Mutating an antibody Fv against a pentapeptide repeat protein

The target is a pentapeptide repeat-containing protein from Methylopila sp. Yamaguchi.

Target sequence: MLARYARGERSFQETDTEDPEVLGLDEAILAGADFSRSFLVGSFRRADLRGASFHKANVKTCDFSYADLSHADFRGAAIDATIFQGANLFGARFAGASSQGHEMADGEFPDQ

Starting Fv, numbered sequentially along each chain: VH: QVQLQQSDAELVKPGASVKISCKASGYTYTNVYIHWVKQKPEQGLEWIGYIIIELGTTKYNEKFKGKATLTADKSSSTAYMQLNSLTSEDSAVYFCKMNPGDYWGQGTTLTVSS VL: DIVMTQSQKFMSTSLGNRVSVTCKASQNVIHLVAWFQQKPGQSPKTLIYSASDRHSGVPDRFTGSGSGTDFTLTINNVQSEDLAEYFCQQILSYPETFGGGTKLEIK

Predicted complex (target, then binder):
């Protein structure tokens, strides 16, 4: 993934990180990466995810603590137990994202 | 009201170092990025890097590695940029910019006199 | 590095007119473009973020549009206080990079 990104690849749609592998992408440079409709499990602590797409992605339990998620797209994403502590969410979008049965409204942000 | 207050203009000799400050106030964010930008007269703008005040984590433009050193004091919400081995090419106005919100400081003019 | 090109260095217009400032990215930057205004002797002021979202307190006569590689800042009903230089900036990729600027004169 990171080597592909470094070579200019930005589409990682429908990426599946199921057992036995858990993502370890702390501090990764992934601005503009497209994870639409992916099933992601793991850590993005302090990652650069500016403008990344998680559109309709399953990111349940992912750790985005202190990540730069400015302008990121989480519309329609599953975010149950997803951690956003200290993340930069400026301009990020969560309309239609779901957490434990709650569907997010336009302009709503998850707890940090 | 968010405010970025930068330190006063500096006049220095070639070969010296300078430390420019940027004090952020008027916000409630817990994860503040302070970016630094160089502007020379009649020239474009160059991104130098950022620091995350709460964590001390930095990112640099490769062009400025070794030239600029970014630090922060979390307790005072103040970011610092030290510029080393100054030459006339370092004479510029230096801005800090805050994310979230894209708020700009007033700028600090650095003059390196030969 | 992503190169941001503002092909018009100078523009001149009259009060009440509409002007468009353009910016072209050397590669796809999605919507991650900001526009800022810098009046002579002043610090920059952010006008637009995320290609089209006005910053707090910016008059609605300033609008941003575009995505991908081609971006436009439009100033409707130009006022005398709009005498400034206008810059685009991409924030998708490090190093963040700026357009060369467009100076707007009011006749």
């Amino acid at each position: 993934m990171l080597a592909r990104y470094a070579r200019g690849e930005r589409s990682f749609q429908e990426t599946d990180t199921e057992d036995p592998e858990v993502l370890g992408l702390d501090e990764a440079i992934l601005a503009g990466a497209d994870f639409s409709r992916s099933f992601l499990v793991g850590s993005f602590r302090r990652a650069d995810l500016r403008g990344a797409s998680f559109h309709k992605a399953n990111v349940k339990t992912c750790d985005f603590s202190y990540a730069d998620l400015s302008h990121a797209d989480f519309r329609g994403a599953a975010i149950d137990a997803t951690i956003f502590q200290g993340a930069n969410l400026f301009g990020a979008r969560f309309a239609g994202a779901s957490s434990q049965g709650h569907e997010m409204a336009d302009g709503e942000f998850p707890d940090q | 009201q968010v405010q970025l207050q930068q330190s006063d203009a500096e006049l220095v000799k070639p070969g010296a170092s300078v430390k420019i400050s940027c004090k952020a106030s008027g916000y409630t964010y817990t994860n503040v990025y302070i970016h630094w930008v160089k502007q020379k007269p009649e020239q474009g703008l160059e991104w130098i890097g950022y620091i995350i005040i709460e964590l001390g984590t930095t990112k640099y433009n490769e062009k400025f590695k070794g030239k600029a050193t970014l630090t922060a004091d979390k307790s005072s919400s103040t970011a610092y940029m030290q510029l080393n081995s100054l030459t006339s090419e370092d004479s510029a106005v230096y801005f800090c910019k805050m994310n979230p919100g894209d708020y700009w400081g007033q700028g600090t003019t650095l003059t390196v006199s030969s | 590095d992503i190169v941001m090109t503002q092909s018009q260095k100078f523009m001149s217009t009259s009060l009440g007119n509409r002007v468009s400032v353009t910016c072209k990215a050397s590669q796809n930057v999605i919507h991650l473009v900001a526009w800022f205004q810098q009046k002579p002797g002043q610090s920059p002021k952010t006008l637009i973020y995320s290609a089209s979202d006005r910053h707090s307190g910016v008059p609605d006569r300033f609008t941003g549009s575009g995505s991908g590689t081609d971006f436009t800042l439009t100033i409707n009903n130009v006022q005398s206080e709009d005498l400034a230089e206008y810059f685009c900036q991409q924030i998708l990729s490090y190093p963040e990079t700026f357009g060369g600027g467009t100076k707007l004169e009011i006749k």

All structures and binding outcomes here are computed predictions, not measurements.

Trial 1. Phenylalanine goes in place of VH Tyr33, a CDR-H1 residue resting against target Asp68. Compared with the parent (the best design so far), the computed effect on binding is negative. No reliable complex emerges. The mutation removes only a hydroxyl, which may suit the polar surroundings of Asp68.

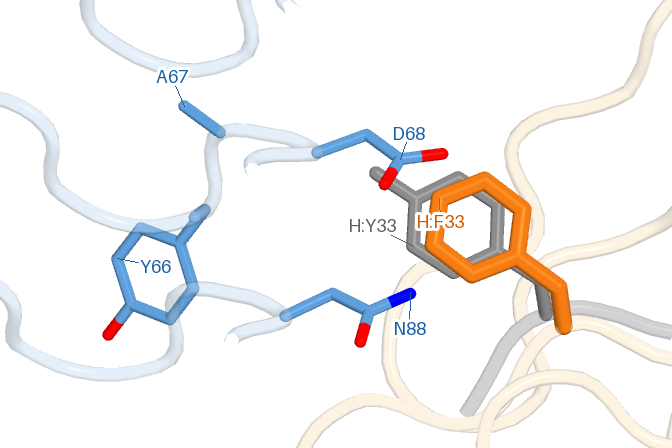
Phenylalanine in place of VH Tyr33 near target Asp68 and Asn88, with the old side chain gray, the new one orange and target residues blue. Only one of the repeated predictions is pictured each time, with dashes for its possible hydrogen bonds; the description keeps to bonds found in a majority of the models.

Trial 2. Alanine goes in place of VL Leu92 in CDR-L3, which packs against target Ala31 and hydrogen-bonds through its backbone to target Arg50. Predicted affinity falls below the parent's. The binding mode becomes uncertain; a methyl group is probably too short to replace leucine's packing.

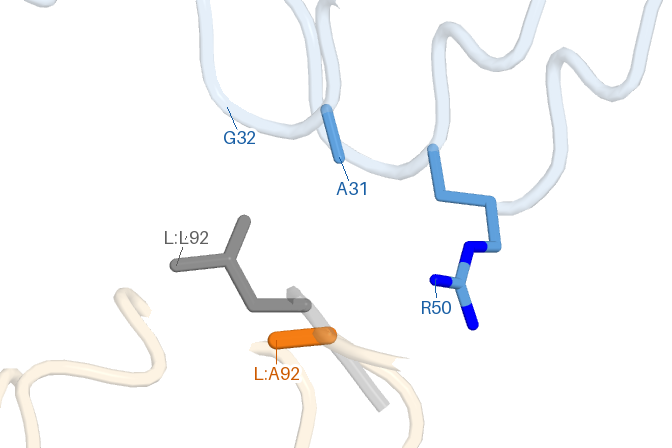
Alanine in place of VL Leu92, with target Ala31, Gly32 and Arg50.

Trial 3. Phenylalanine goes in place of VL Tyr94, a CDR-L3 residue that lies against target Arg50 and hydrogen-bonds to it. According to the prediction, this variant binds worse than the parent. It has no dependable placement, perhaps because a bare ring cannot accept arginine's hydrogen bond.

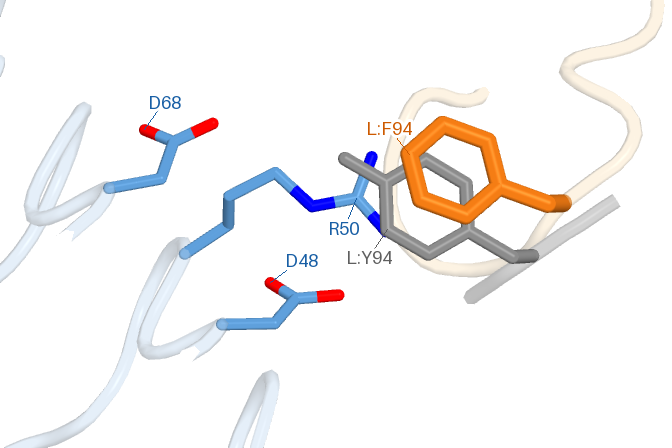
Phenylalanine in place of VL Tyr94, with target Asp48 and Arg50.

Trial 4. Arginine goes in place of VL Leu92, the contact for target Ala31 and Arg50. The computed result is a loss for binding. No convincing complex forms in the model, but a positive charge beside Arg50 is a plausible problem.

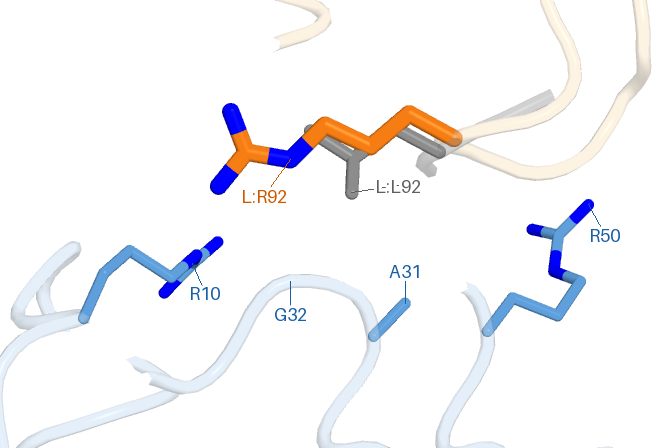
Arginine in place of VL Leu92, with target Arg10, Ala31 and Arg50.

Trial 5. Aspartate goes in place of VL Tyr94, the hydrogen-bond partner of target Arg50. Predicted affinity improves, and this becomes the parent. Asp94 forms a salt bridge with Arg50, as VL Glu96 already does, and VH Asn99 gains a hydrogen bond to target Asn88. Charge pairing seems to be worth more than the ring, even with the negative target Asp48 nearby.

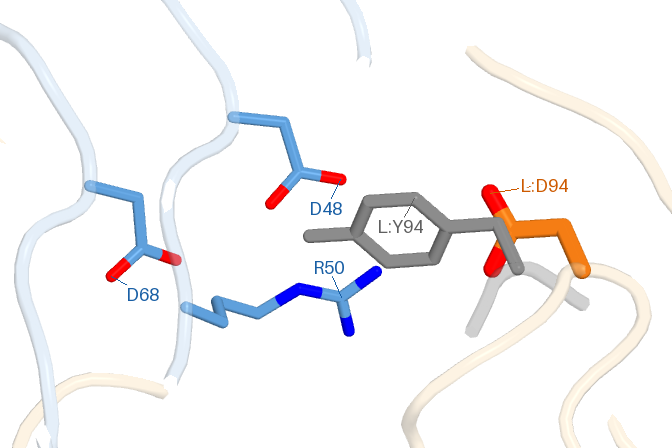
Aspartate in place of VL Tyr94, with target Asp48, Arg50 and Asp68.

Trial 6. Methionine goes in place of VH Ile52, a CDR-H2 residue with no consistent target contact. The variant is predicted to bind far better than the parent and replaces it. Met52 only grazes target Tyr66, but VH Glu54 now packs against that ring, and VH Tyr33 against target Asn88. So light a touch hardly explains the gain; the flexible, unbranched side chain may let its neighbours settle closer.

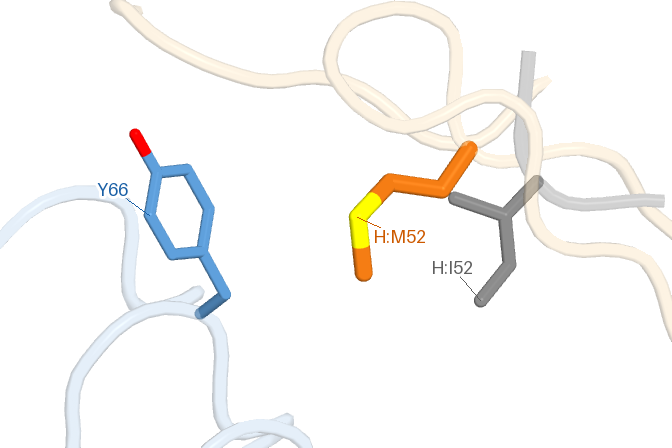
Methionine in place of VH Ile52, with target Tyr66.

Trial 7. Leucine goes in place of VH Lys59, which brushes target Ile29 from CDR-H2, and glutamine in place of VL Asp94, the salt-bridge partner of target Arg50. Together they are computed to be strongly negative for binding. Leu59 makes no lasting contact, and Gln94 only skims Asp48 and Arg50. VH Asn31 loses its hydrogen bond to the backbone of target Gly86, and some packing on Phe90 and Arg50 disappears. The missing salt bridge is a likely contributor, but the two mutations cannot be separated.

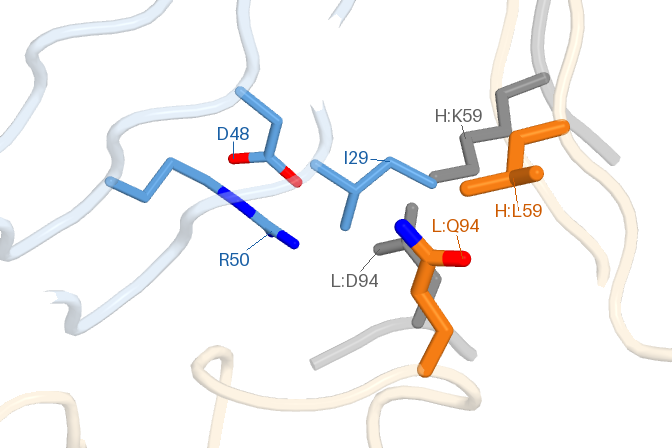
Glutamine in place of VL Asp94 and leucine in place of VH Lys59, with target Ile29, Asp48 and Arg50.

Trial 8. Leucine goes in place of VL Tyr49, a framework residue covering target His71, Phe90 and Gly91. Predicted affinity drops far below the parent's. Leu49 reaches only Phe90. VL His31 and Ile91 also lose contact with His71, and VH Asp102 with Phe90. The broad ring probably supports this whole patch in a way a smaller aliphatic group cannot.

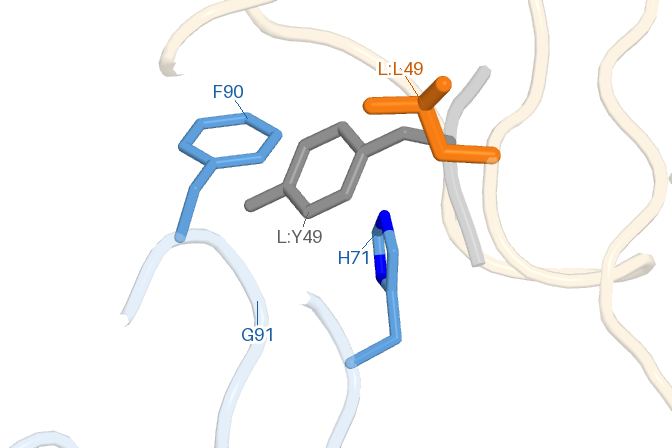
Leucine in place of VL Tyr49, with target His71, Phe90 and Gly91.

Trial 9. Aspartate goes in place of VH Tyr33, which now lies against target Asp68 and Asn88. The prediction has this variant binding much worse than the parent. The packing is gone, and Asp33 sits close to Asp68, where the like charges presumably repel. With trial 1, this suggests that both ring and hydroxyl matter.

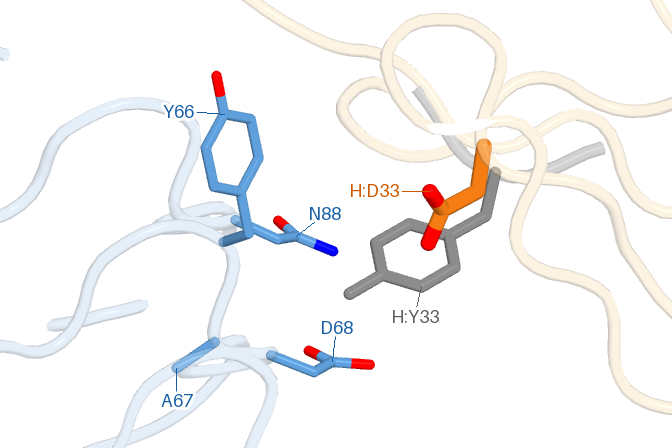
Aspartate in place of VH Tyr33, with target Asp68 and Asn88.

Trial 10. Serine goes in place of VL Leu92, which still contacts target Ala31 and Arg50. Against the parent, the computed effect on binding is unfavorable. Ser92 scarcely reaches Ala31, and the backbone hydrogen bond is lost, as is some packing on target His71 and Phe90. Leucine's bulk may hold the backbone in position for that bond.

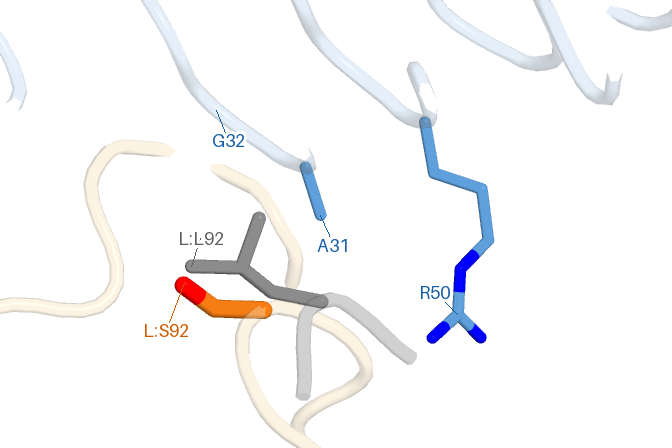
Serine in place of VL Leu92, with target Ala31, Gly32 and Arg50.

Trial 11. Glutamine goes in place of VL Leu32, a CDR-L1 residue nestled among target Arg50, Gly51 and His71. Predicted affinity is greatly diminished. The model finds no trustworthy arrangement, possibly because a polar amide is costly to bury where leucine fitted.

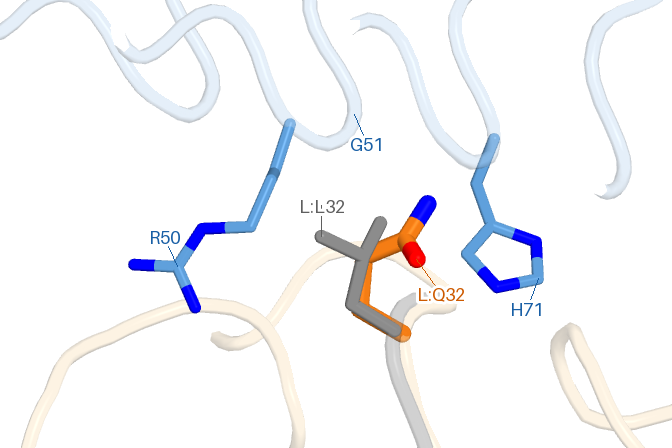
Glutamine in place of VL Leu32, with target Arg50, Gly51 and His71.

Trial 12. Methionine goes in place of VH Asn99, which hydrogen-bonds from CDR-H3 to target Asn88, and isoleucine in place of VL Tyr49, which covers target His71, Phe90 and Gly91. This variant is predicted to bind far worse than the parent. Met99 only brushes Asn88 and Phe90, Ile49 keeps only Phe90, and VL His31 and Ile91 again let go of His71. The resemblance to trial 8 suggests the missing ring matters, though neither mutation is isolated.

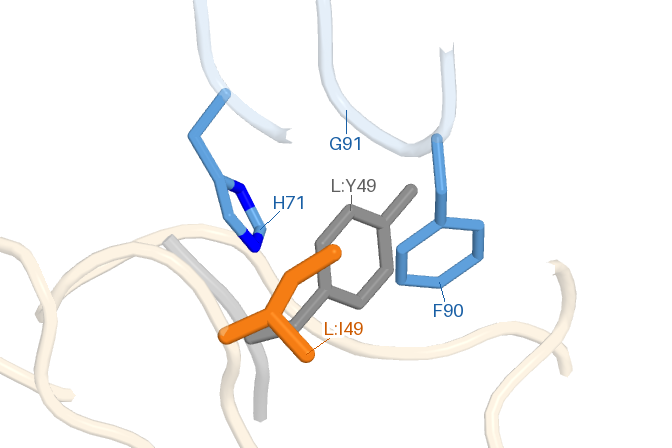
Isoleucine in place of VL Tyr49, with target His71, Phe90 and Gly91.

Trial 13. Tyrosine returns in place of VL Asp94, which pairs with target Arg50 and lies near Asp48. The reversal is computed to be negative for binding. Tyr94 merely packs against Arg50, supporting the idea that the salt bridge outweighs any repulsion from Asp48.

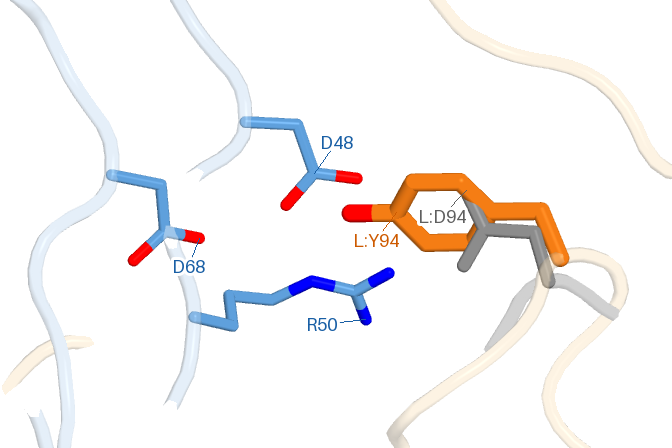
Tyrosine in place of VL Asp94, with target Asp48 and Arg50.

Trial 14. Isoleucine goes in place of VH Val32, which has no regular target contact in CDR-H1, and tyrosine in place of VH Asp102, which touches target Phe90 from CDR-H3. Predicted affinity rises, and both mutations enter the parent. Tyr102 packs against Phe90 and His71 and hydrogen-bonds to the latter, while Ile32 stays off the target. VH Tyr33 loses its packing on Asp68, and VH Pro100 on Asn88. A ring plausibly suits this aromatic patch, but the gain belongs to the pair.

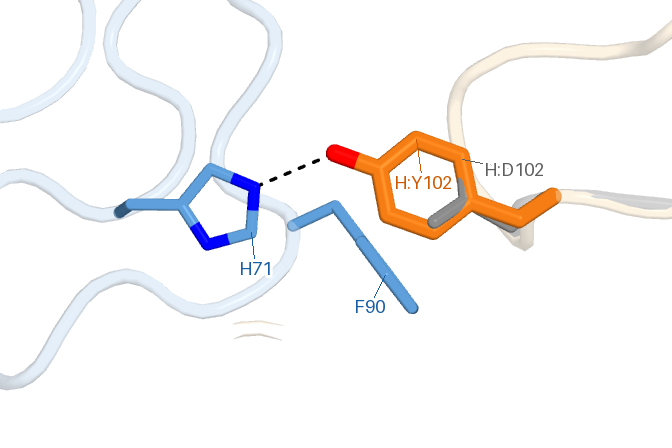
Tyrosine in place of VH Asp102, with target His71 and Phe90.

Trial 15. Methionine goes in place of VL Leu92, the residue against target Ala31 with a backbone bond to Arg50. The variant is predicted to bind about as well as the parent, which stays. Met92 preserves both contacts. VL Ile30 shifts from target Gly32 to Gly51, and VL Tyr49 gains packing on His71 as VL Ile91 loses it. A similarly sized nonpolar side chain apparently suffices.

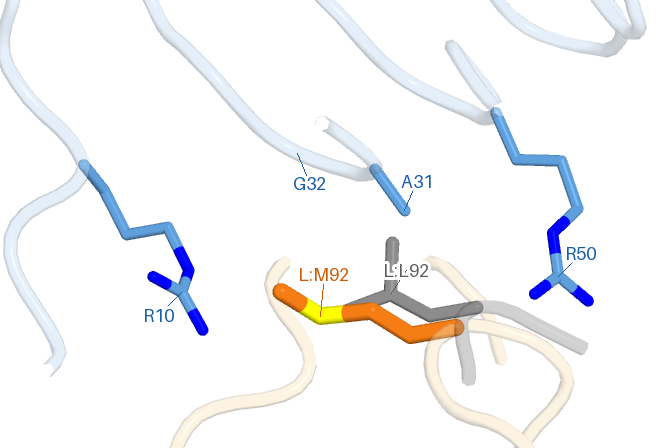
Methionine in place of VL Leu92, with target Ala31, Gly32 and Arg50.

Trial 16. Histidine goes in place of VL Asp94, still salt-bridged to target Arg50. The computed effect on binding is negative. His94 packs against Arg50 and hydrogen-bonds to it, and VH Tyr33 regains target Asp68. As with tyrosine, a neutral contact seems a poor substitute for opposite charge.

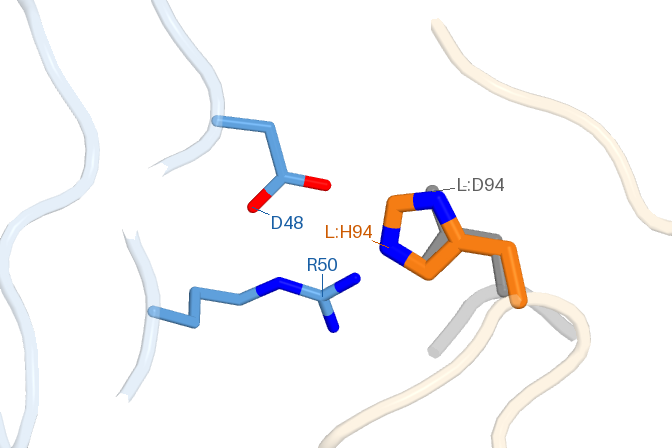
Histidine in place of VL Asp94, with target Asp48 and Arg50.

The best design comes from trial 14 and carries VH Ile32, Met52 and Tyr102 with VL Asp94. Its interface is modelled confidently, and it is predicted to bind far better than the starting Fv.

Final sequence: VH: QVQLQQSDAELVKPGASVKISCKASGYTYTNIYIHWVKQKPEQGLEWIGYIMIELGTTKYNEKFKGKATLTADKSSSTAYMQLNSLTSEDSAVYFCKMNPGYYWGQGTTLTVSS VL: DIVMTQSQKFMSTSLGNRVSVTCKASQNVIHLVAWFQQKPGQSPKTLIYSASDRHSGVPDRFTGSGSGTDFTLTINNVQSEDLAEYFCQQILSDPETFGGGTKLEIK

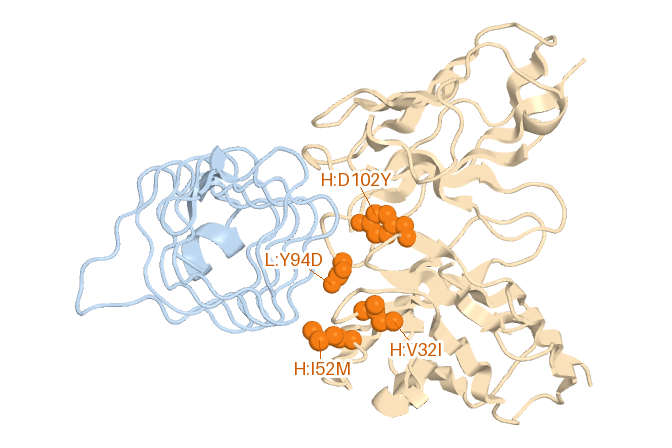
The final complex, with the target pale blue, the binder pale orange and side chains that differ from the start as orange spheres.

What does this target want from a binder? Around its Arg50, the predictions favor negative charge, from VL Asp94 alongside the untested Glu96, with backbone hydrogen bonds from VL Ile91 and Leu92. They also favor sizeable nonpolar side chains there: leucine at VL 32, and leucine or methionine at VL 92. At target His71 and Phe90 they favor tyrosine at VL 49 and probably at VH 102, which was tested only together with VH Ile32. Near target Tyr66 and Asn88 they favor methionine at VH 52 and tyrosine at VH 33, with the hydrogen bond from VH Asn99 likely worth keeping.

The predictions argue against neutral residues at VL 94, small or positive ones at VL 92, a polar amide at VL 32 and aliphatic replacements for VL Tyr49. They also disfavor stripping the hydroxyl from VH Tyr33 or putting an acid there, beside target Asp68.